User: Here is the target, a DUF3775 domain-containing protein from Verrucomicrobiae, possibly just one domain of it: MDLPFKILNLEQIAEIGLLTDATRAHYARHSESGFHSADNQNDPGPPEAERKRNEAINDLSLEARQELIALYFFGRRIDRNPRYWNSDLRTALTQLNNPNVLDTDNLHDYLKLALKAFGITY

And here is the starting minibinder: MFLIKFLKGLTREQRHEYLYGIFLPTMNIYFQKYKKSARKSGNYKEYQKQKKEFDDFFDYLQERLFGDDDDEDD

The two are predicted to dock like this:
Amino acid sequence: MDLPFKILNLEQIAEIGLLTDATRAHYARHSESGFHSADNQNDPGPPEAERKRNEAINDLSLEARQELIALYFFGRRIDRNPRYWNSDLRTALTQLNNPNVLDTDNLHDYLKLALKAFGITY
Amino acid sequence: MFLIKFLKGLTREQRHEYLYGIFLPTMNIYFQKYKKSARKSGNYKEYQKQKKEFDDFFDYLQERLFGDDDDEDD
Repeated sequence: MDLPFKILNLEQIAEIGLLTDATRAHYARHSESGFHSADNQNDPGPPEAERKRNEAINDLSLEARQELIALYFFGRRIDRNPRYWNSDLRTALTQLNNPNVLDTDNLHDYLKLALKAFGITY
Repeated sequence: MFLIKFLKGLTREQRHEYLYGIFLPTMNIYFQKYKKSARKSGNYKEYQKQKKEFDDFFDYLQERLFGDDDDEDD
């Protein structure tokens, strides 16, 4: 079966998905710790996995980013029929300047569902 | 809320463009900000609950707007 993406590859998808899972796990482990010191000057930045995730997305070409966004939208569909792929590409084009469109804890799950609909399991 | 009734007055393609091009990205921005605030305040479990409720609601909206799920109208 032909892959629906021309630029994005499975290694990129897997990397971004796994970094999203690691980011979710980090927030879950550390969310119950508050700042307890009156002199606490350290506001922890985002976890390393989140920085790497964002960097991996930002390093994508615009075409690959469009394909990743389309893959996410496709994976969210109730009916994941490949005939909708071009429509999802068009909608994804409107989101290229939105840095938060892919920023959801369960991104990896939707990417896997989308790939499964194209006959791809990893 | 009668958002579903308004959206059903649109073409199927227009409904998709609204849900995926506007509604979903807007809610993803909101929940990302909520996640970061909840990390700092120690309310991450409440964030997780609200995120799950939204994801279920979004699936419900899709089912109502695009479902070939015939819940038979019998």

Where do they meet?

Advisor: The binder's second and third helices lie across helices and loops of the target. The site includes the target's Tyr72, Phe73, Arg76 and Arg77, an acidic loop carrying Asp103 and Asp105, and a helix bearing Tyr27 and Ser31. All structures and outcomes here are model predictions, untested by experiment. Each step alters the template, meaning the best design so far.

User: The binder's Tyr20 rests against the target's Phe73 and Arg76, while its Asp55 pairs with Arg76 and hydrogen-bonds to Asn106. What about histidine in place of Tyr20 and proline in place of Asp55?

Advisor: That is predicted to be very damaging. Histidine keeps only Phe73, and proline merely grazes Asn106. Both positions lose the target's Arg76, and proline probably strains its helix too.

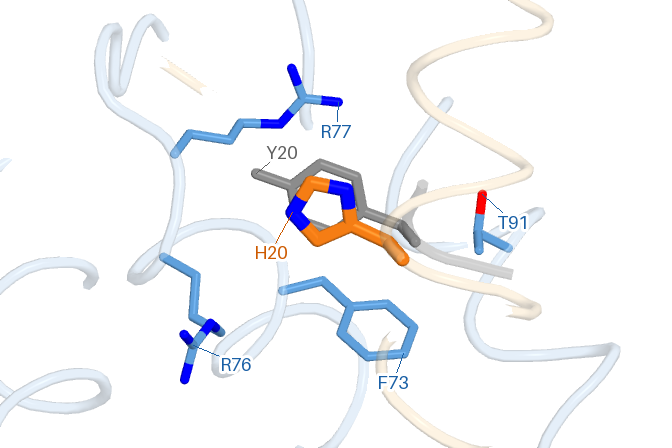
Histidine in place of Tyr20 near the target's Phe73 and Arg76, with the old side chain gray, the new one orange and target residues blue. Here and below, any dashes link polar atoms that lie close in one sampled model; the description keeps to bonds found in a majority of the models.

User: Next, lysine in place of Tyr44, which lies against the target's Tyr27 and Ser31, and isoleucine in place of Gln62, which touches Ile78 and hydrogen-bonds to Arg76's backbone?

Advisor: Predicted affinity is far lower, and the binder shifts position. Lysine keeps tyrosine's partners and adds the target's His30, while isoleucine retains only Ile78. The lost backbone bond or the new charge could be responsible.

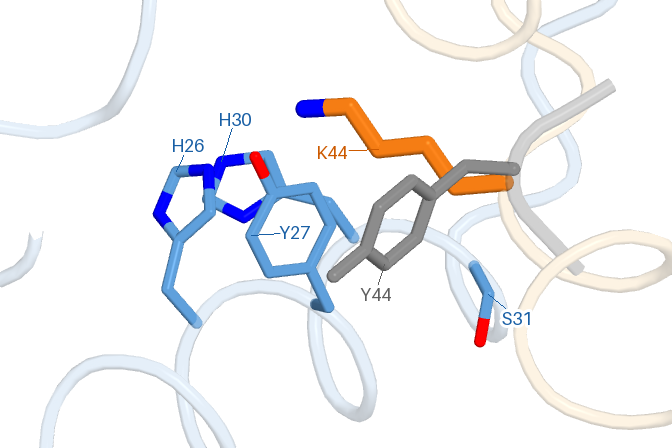
Lysine in place of Tyr44 by the target's Tyr27, His30 and Ser31, with the old binder overlaid on the new pose.

User: The binder's Gly42 has no lasting contact, and its Lys51 sits near the target's similarly charged Arg76. What about glutamine in place of Gly42 and tyrosine in place of Lys51?

Advisor: The pair is predicted to be tolerated, without gain, so the template stays. Glutamine brushes the target's His36 and Ser37, and tyrosine touches and hydrogen-bonds to Thr104. Removing the like charge brings no evident net benefit.

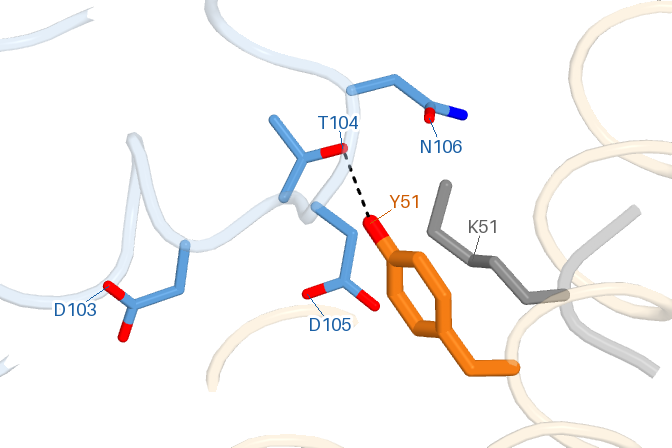
Tyrosine in place of Lys51 beside the target's Asp103, Thr104 and Asp105.

User: And glutamine in place of Gly42 together with tyrosine in place of His16, which leans on and hydrogen-bonds to the target's Arg77?

Advisor: This version is predicted to bind worse. Tyrosine still touches Arg77 and reaches the target's Thr91, but its hydrogen bond goes to Asp88. Glutamine makes only glancing contacts. Since it was tolerated in the previous pairing, tyrosine is the likelier cause.

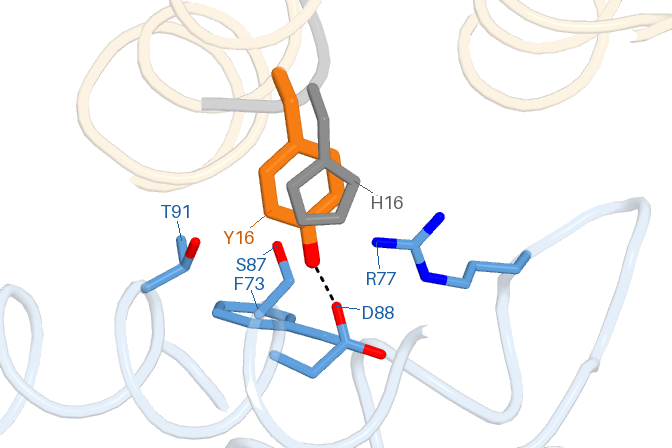
Tyrosine in place of His16 among the target's Arg77, Asp88 and Thr91.

User: The binder's Leu24 nestles against the target's Tyr72, Phe73 and Arg76. What happens with glutamate in place of Leu24 and threonine in place of Tyr44, the neighbor of Tyr27 and Ser31?

Advisor: There is a large predicted loss, and the binder cannot be placed reliably. Burying a charge against aromatic rings is probably costly, and threonine may be too short to cover the target's Tyr27.

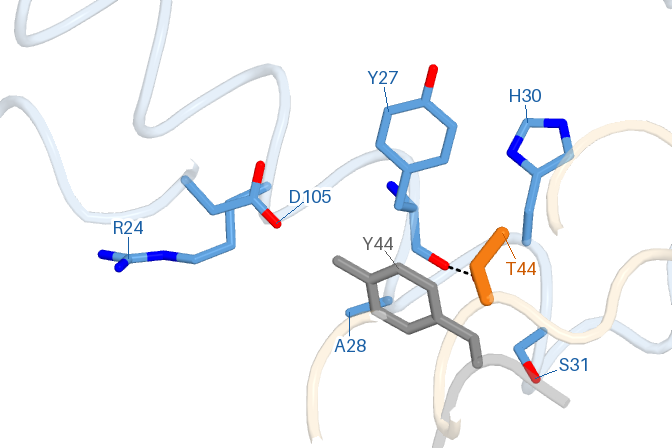
Threonine in place of Tyr44 near the target's Tyr27 and Ser31.

User: The binder's Lys35 touches the target's Tyr27 and forms salt bridges with Glu50, Asp103 and Asp105. How about valine in place of Lys35, with asparagine in place of Tyr44 beside Tyr27 and Ser31?

Advisor: Predicted affinity is lower. Valine makes no lasting contact, and asparagine only skims the target's Tyr27 and Ala28. Both seem too short, and valine offers the acidic cluster no opposing charge.

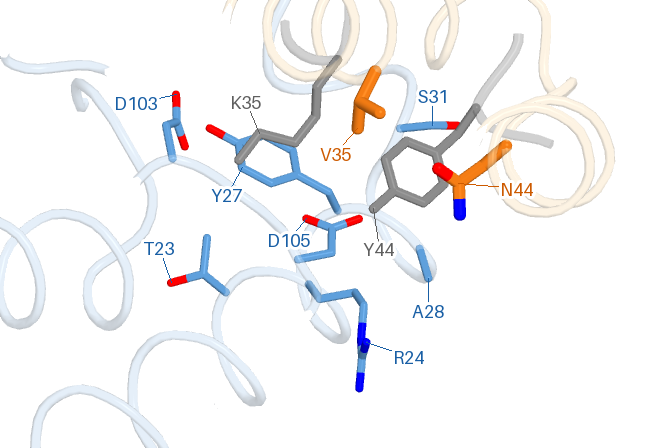
Asparagine in place of Tyr44 and valine in place of Lys35, near the target's Tyr27, Asp103 and Asp105.

User: What about proline in place of Tyr20, which meets the target's Phe73 and Arg76, and glycine in place of Lys40, which grazes Asp43?

Advisor: The combination is predicted to be severely damaging, leaving no trustworthy placement. The aromatic ring is gone, and both newcomers tend to destabilize helices, so the binder's second helix may suffer.

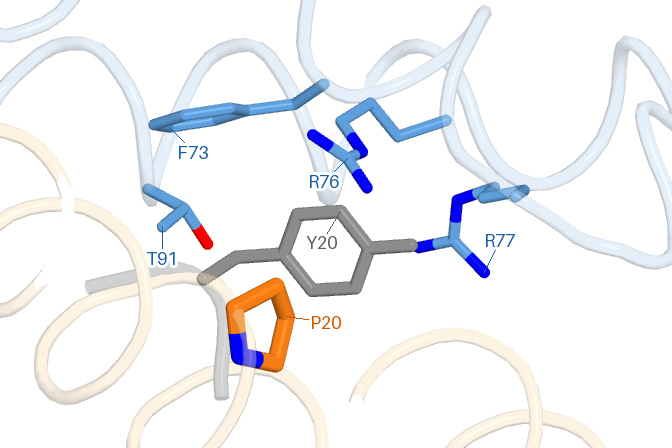
Proline in place of Tyr20 near the target's Phe73 and Arg76, with the variant overlaid on the earlier pose.

User: Suppose we put asparagine in place of both Asp59, which brushes the target's Arg76 and Ile78, and Gln62, which touches Ile78 and bonds to Arg76's backbone?

Advisor: Predicted affinity is essentially unchanged, and the template stands. The binder's Asn59 remains peripheral, while Asn62 preserves both of glutamine's interactions. A shorter amide apparently does the same job.

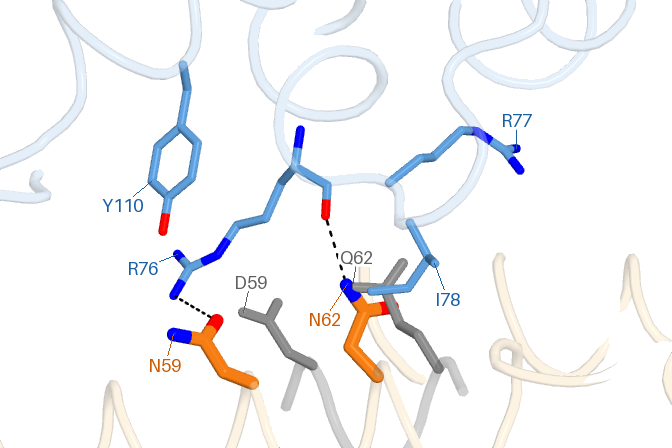
Asparagine in place of Gln62 and Asp59, beside the target's Arg76, Arg77 and Ile78.

User: The binder's Gln32 touches and hydrogen-bonds to the target's Asp103. What about arginine in place of Gln32, plus aspartate in place of Lys35, the partner of Glu50, Asp103 and Asp105?

Advisor: The design is predicted to bind far worse, with no dependable pose. Aspartate is probably repelled by the target's acidic cluster, though arginine's bulk could contribute.

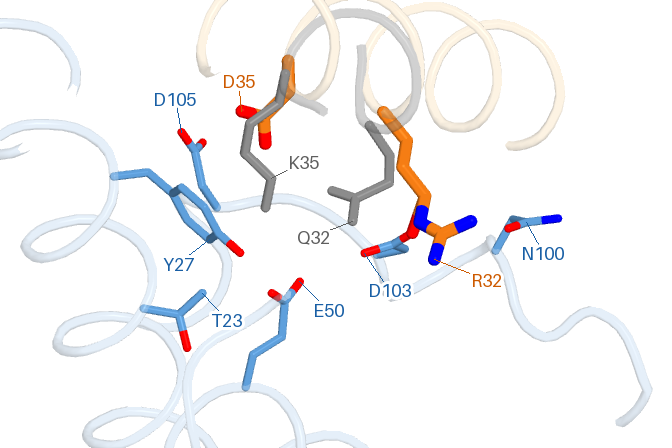
Arginine in place of Gln32 and aspartate in place of Lys35, near the target's Glu50, Asp103 and Asp105.

User: And serine in place of Lys35, facing that same cluster, with phenylalanine in place of Tyr47, which contacts and hydrogen-bonds to the target's Asp105?

Advisor: That brings a predicted loss. Both new side chains only skim Asp105. The binder's Arg39 picks up the target's Glu50 and its Tyr44 bonds to Asp105, but these seemingly cannot make up for the missing charge and hydroxyl.

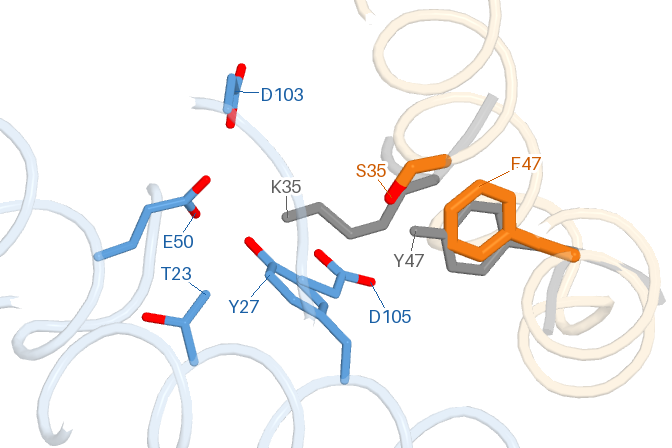
Serine in place of Lys35 and phenylalanine in place of Tyr47, near the target's Glu50 and Asp105.

User: The binder's Ile29 rests on the target's Asn100. What about asparagine in place of Ile29, and methionine in place of Tyr44 against Tyr27 and Ser31?

Advisor: This is predicted to be advantageous and becomes the template. Asparagine hydrogen-bonds to Asn100, plausibly suiting that polar loop, while methionine keeps both of tyrosine's partners. A long, uncharged side chain may be enough there. Elsewhere, the binder's Leu24 loses the target's Arg76. Neither replacement can take sole credit.

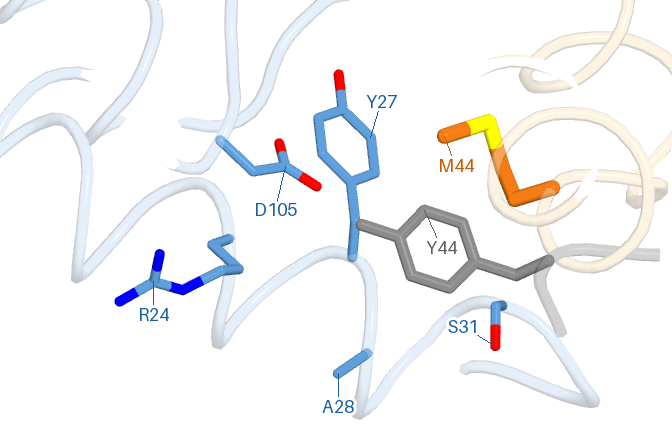
Methionine in place of Tyr44 beside the target's Tyr27 and Ser31.

User: How about lysine in place of Glu13, which forms a salt bridge with the target's Arg90, and phenylalanine in place of Tyr20, against Phe73 and Arg76?

Advisor: The result is a predicted gain, and both replacements enter the template. Lysine has no lasting contact, so that bridge appears dispensable. Phenylalanine keeps Phe73 and Arg76 and adds the target's Arg77, while the binder's Leu24 regains Arg76. The ring may settle better without its hydroxyl, although its effect is not isolated.

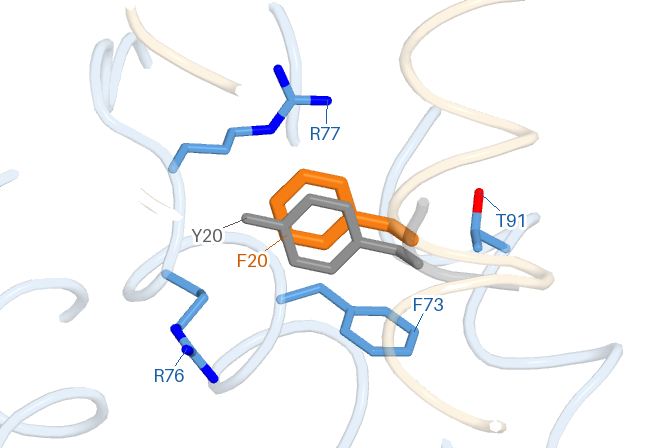
Phenylalanine in place of Tyr20 by the target's Phe73, Arg76 and Arg77.

User: Now tryptophan in place of His16, which bonds to the target's Arg77, and proline in place of Lys51, which currently pairs with Asp103?

Advisor: Predicted affinity is much lower. Tryptophan touches Arg77 without a hydrogen bond, proline loses contact, and the binder's Lys35 gives up the target's Asp105. Since position 51 accepted tyrosine earlier, proline's harm may come from distorting the third helix.

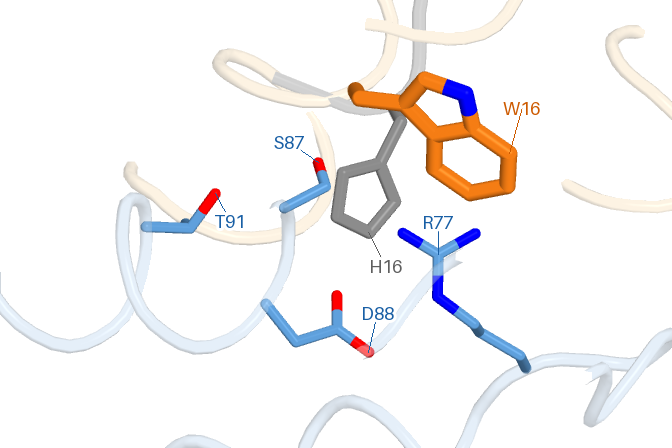
Tryptophan in place of His16 near the target's Arg77, Asp88 and Thr91.

User: What about proline in place of Leu24, against the target's Tyr72, Phe73 and Arg76, and serine in place of Asp59, at the fringe of Arg76 and Ile78?

Advisor: The binder shifts, with a large predicted loss. Serine hydrogen-bonds to Arg76, but proline only brushes the target's Asn98, and the binder's His16 and Phe20 let go of Arg77 and Arg76, respectively. Losing leucine's hydrophobic anchor and bending its helix are likely explanations.

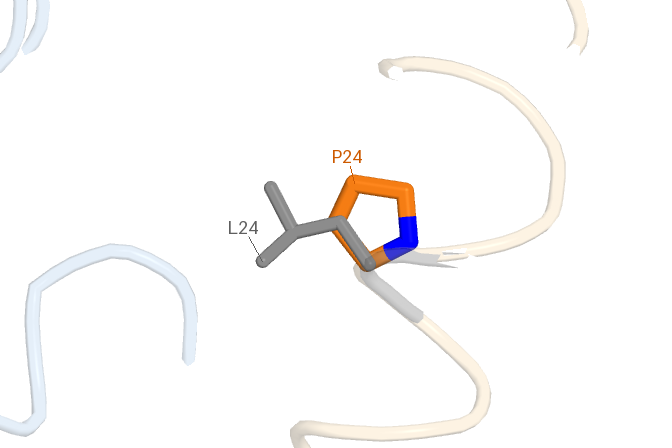
Proline in place of Leu24, with the old binder overlaid on the new pose and no target residue near enough to draw.

User: And glutamate in place of His16, the partner of the target's Arg77, with isoleucine in place of Lys36, which has no steady partner?

Advisor: These are predicted to be tolerated, leaving affinity about level and the template unchanged. Glutamate forms a salt bridge with Arg77, and isoleucine grazes the target's Asp43. A polar link to Arg77, which tyrosine and tryptophan lacked, may be what matters.

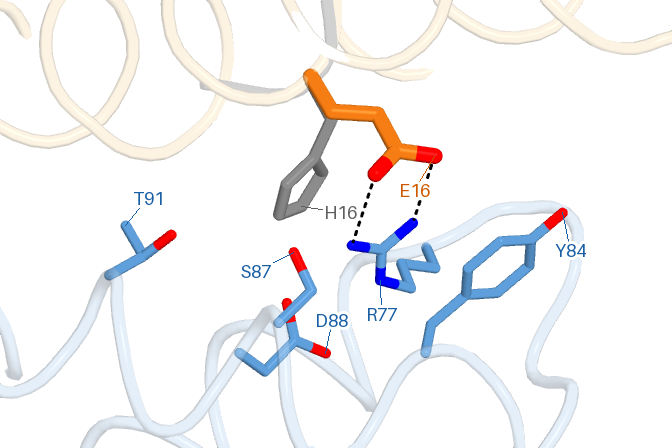
Glutamate in place of His16 near the target's Arg77, Tyr84 and Asp88.

User: The backbone of the binder's Gly21 bonds to the target's Gln95, and its Lys35 now engages Tyr27, Glu50, Thr104 and Asp105. What about serine in place of Gly21 and phenylalanine in place of Lys35?

Advisor: That variant is predicted to bind worse. Serine loses the backbone bond, only brushing the target's Thr91 and Gln95. Phenylalanine keeps Tyr27 but none of the polar links, again suggesting that this position needs its positive charge.

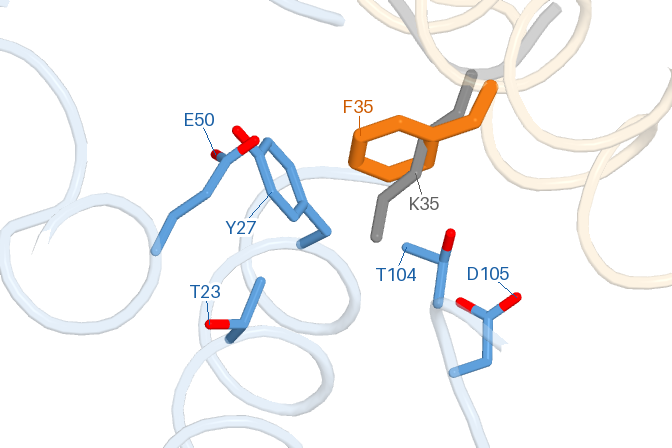
Phenylalanine in place of Lys35 among the target's Tyr27, Glu50, Thr104 and Asp105.

User: Which design comes out best overall?

Advisor: It carries lysine in place of Glu13, phenylalanine in place of Tyr20, asparagine in place of Ile29 and methionine in place of Tyr44. It is predicted to bind far better than the start, with a confidently modelled interface. Its sequence is: MFLIKFLKGLTRKQRHEYLFGIFLPTMNNYFQKYKKSARKSGNMKEYQKQKKEFDDFFDYLQERLFGDDDDEDD

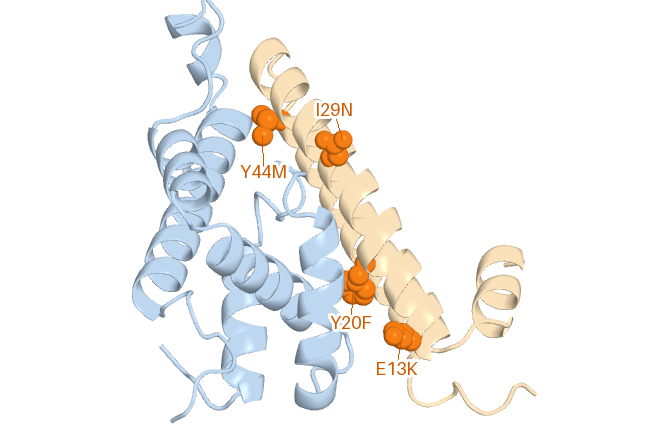
The final complex, with the target pale blue, the binder pale orange and the changed side chains as orange spheres.

User: So what does this target want from a binder?

Advisor: Replacements came in pairs, so single preferences are inferences. The predictions favor a hydrophobic anchor, the binder's Phe20 and Leu24, against the target's Tyr72, Phe73 and Arg76. They also favor lysine at binder position 35, facing the target's Glu50 and Asp105, and a long, uncharged residue such as methionine at 44, over the target's Tyr27 and Ser31.

Around these, the binder seems best served by histidine or glutamate at 16 for the target's Arg77, glycine at 21 by Gln95, asparagine at 29 by Asn100, tyrosine at 47 for Asp105, and aspartate at 55 and an amide at 62 for Arg76.

The predictions argue against proline in the binder's contacting helices, large aromatics at 16, an acid at 24, lysine or short side chains at 44, and removing or reversing the charge at 35.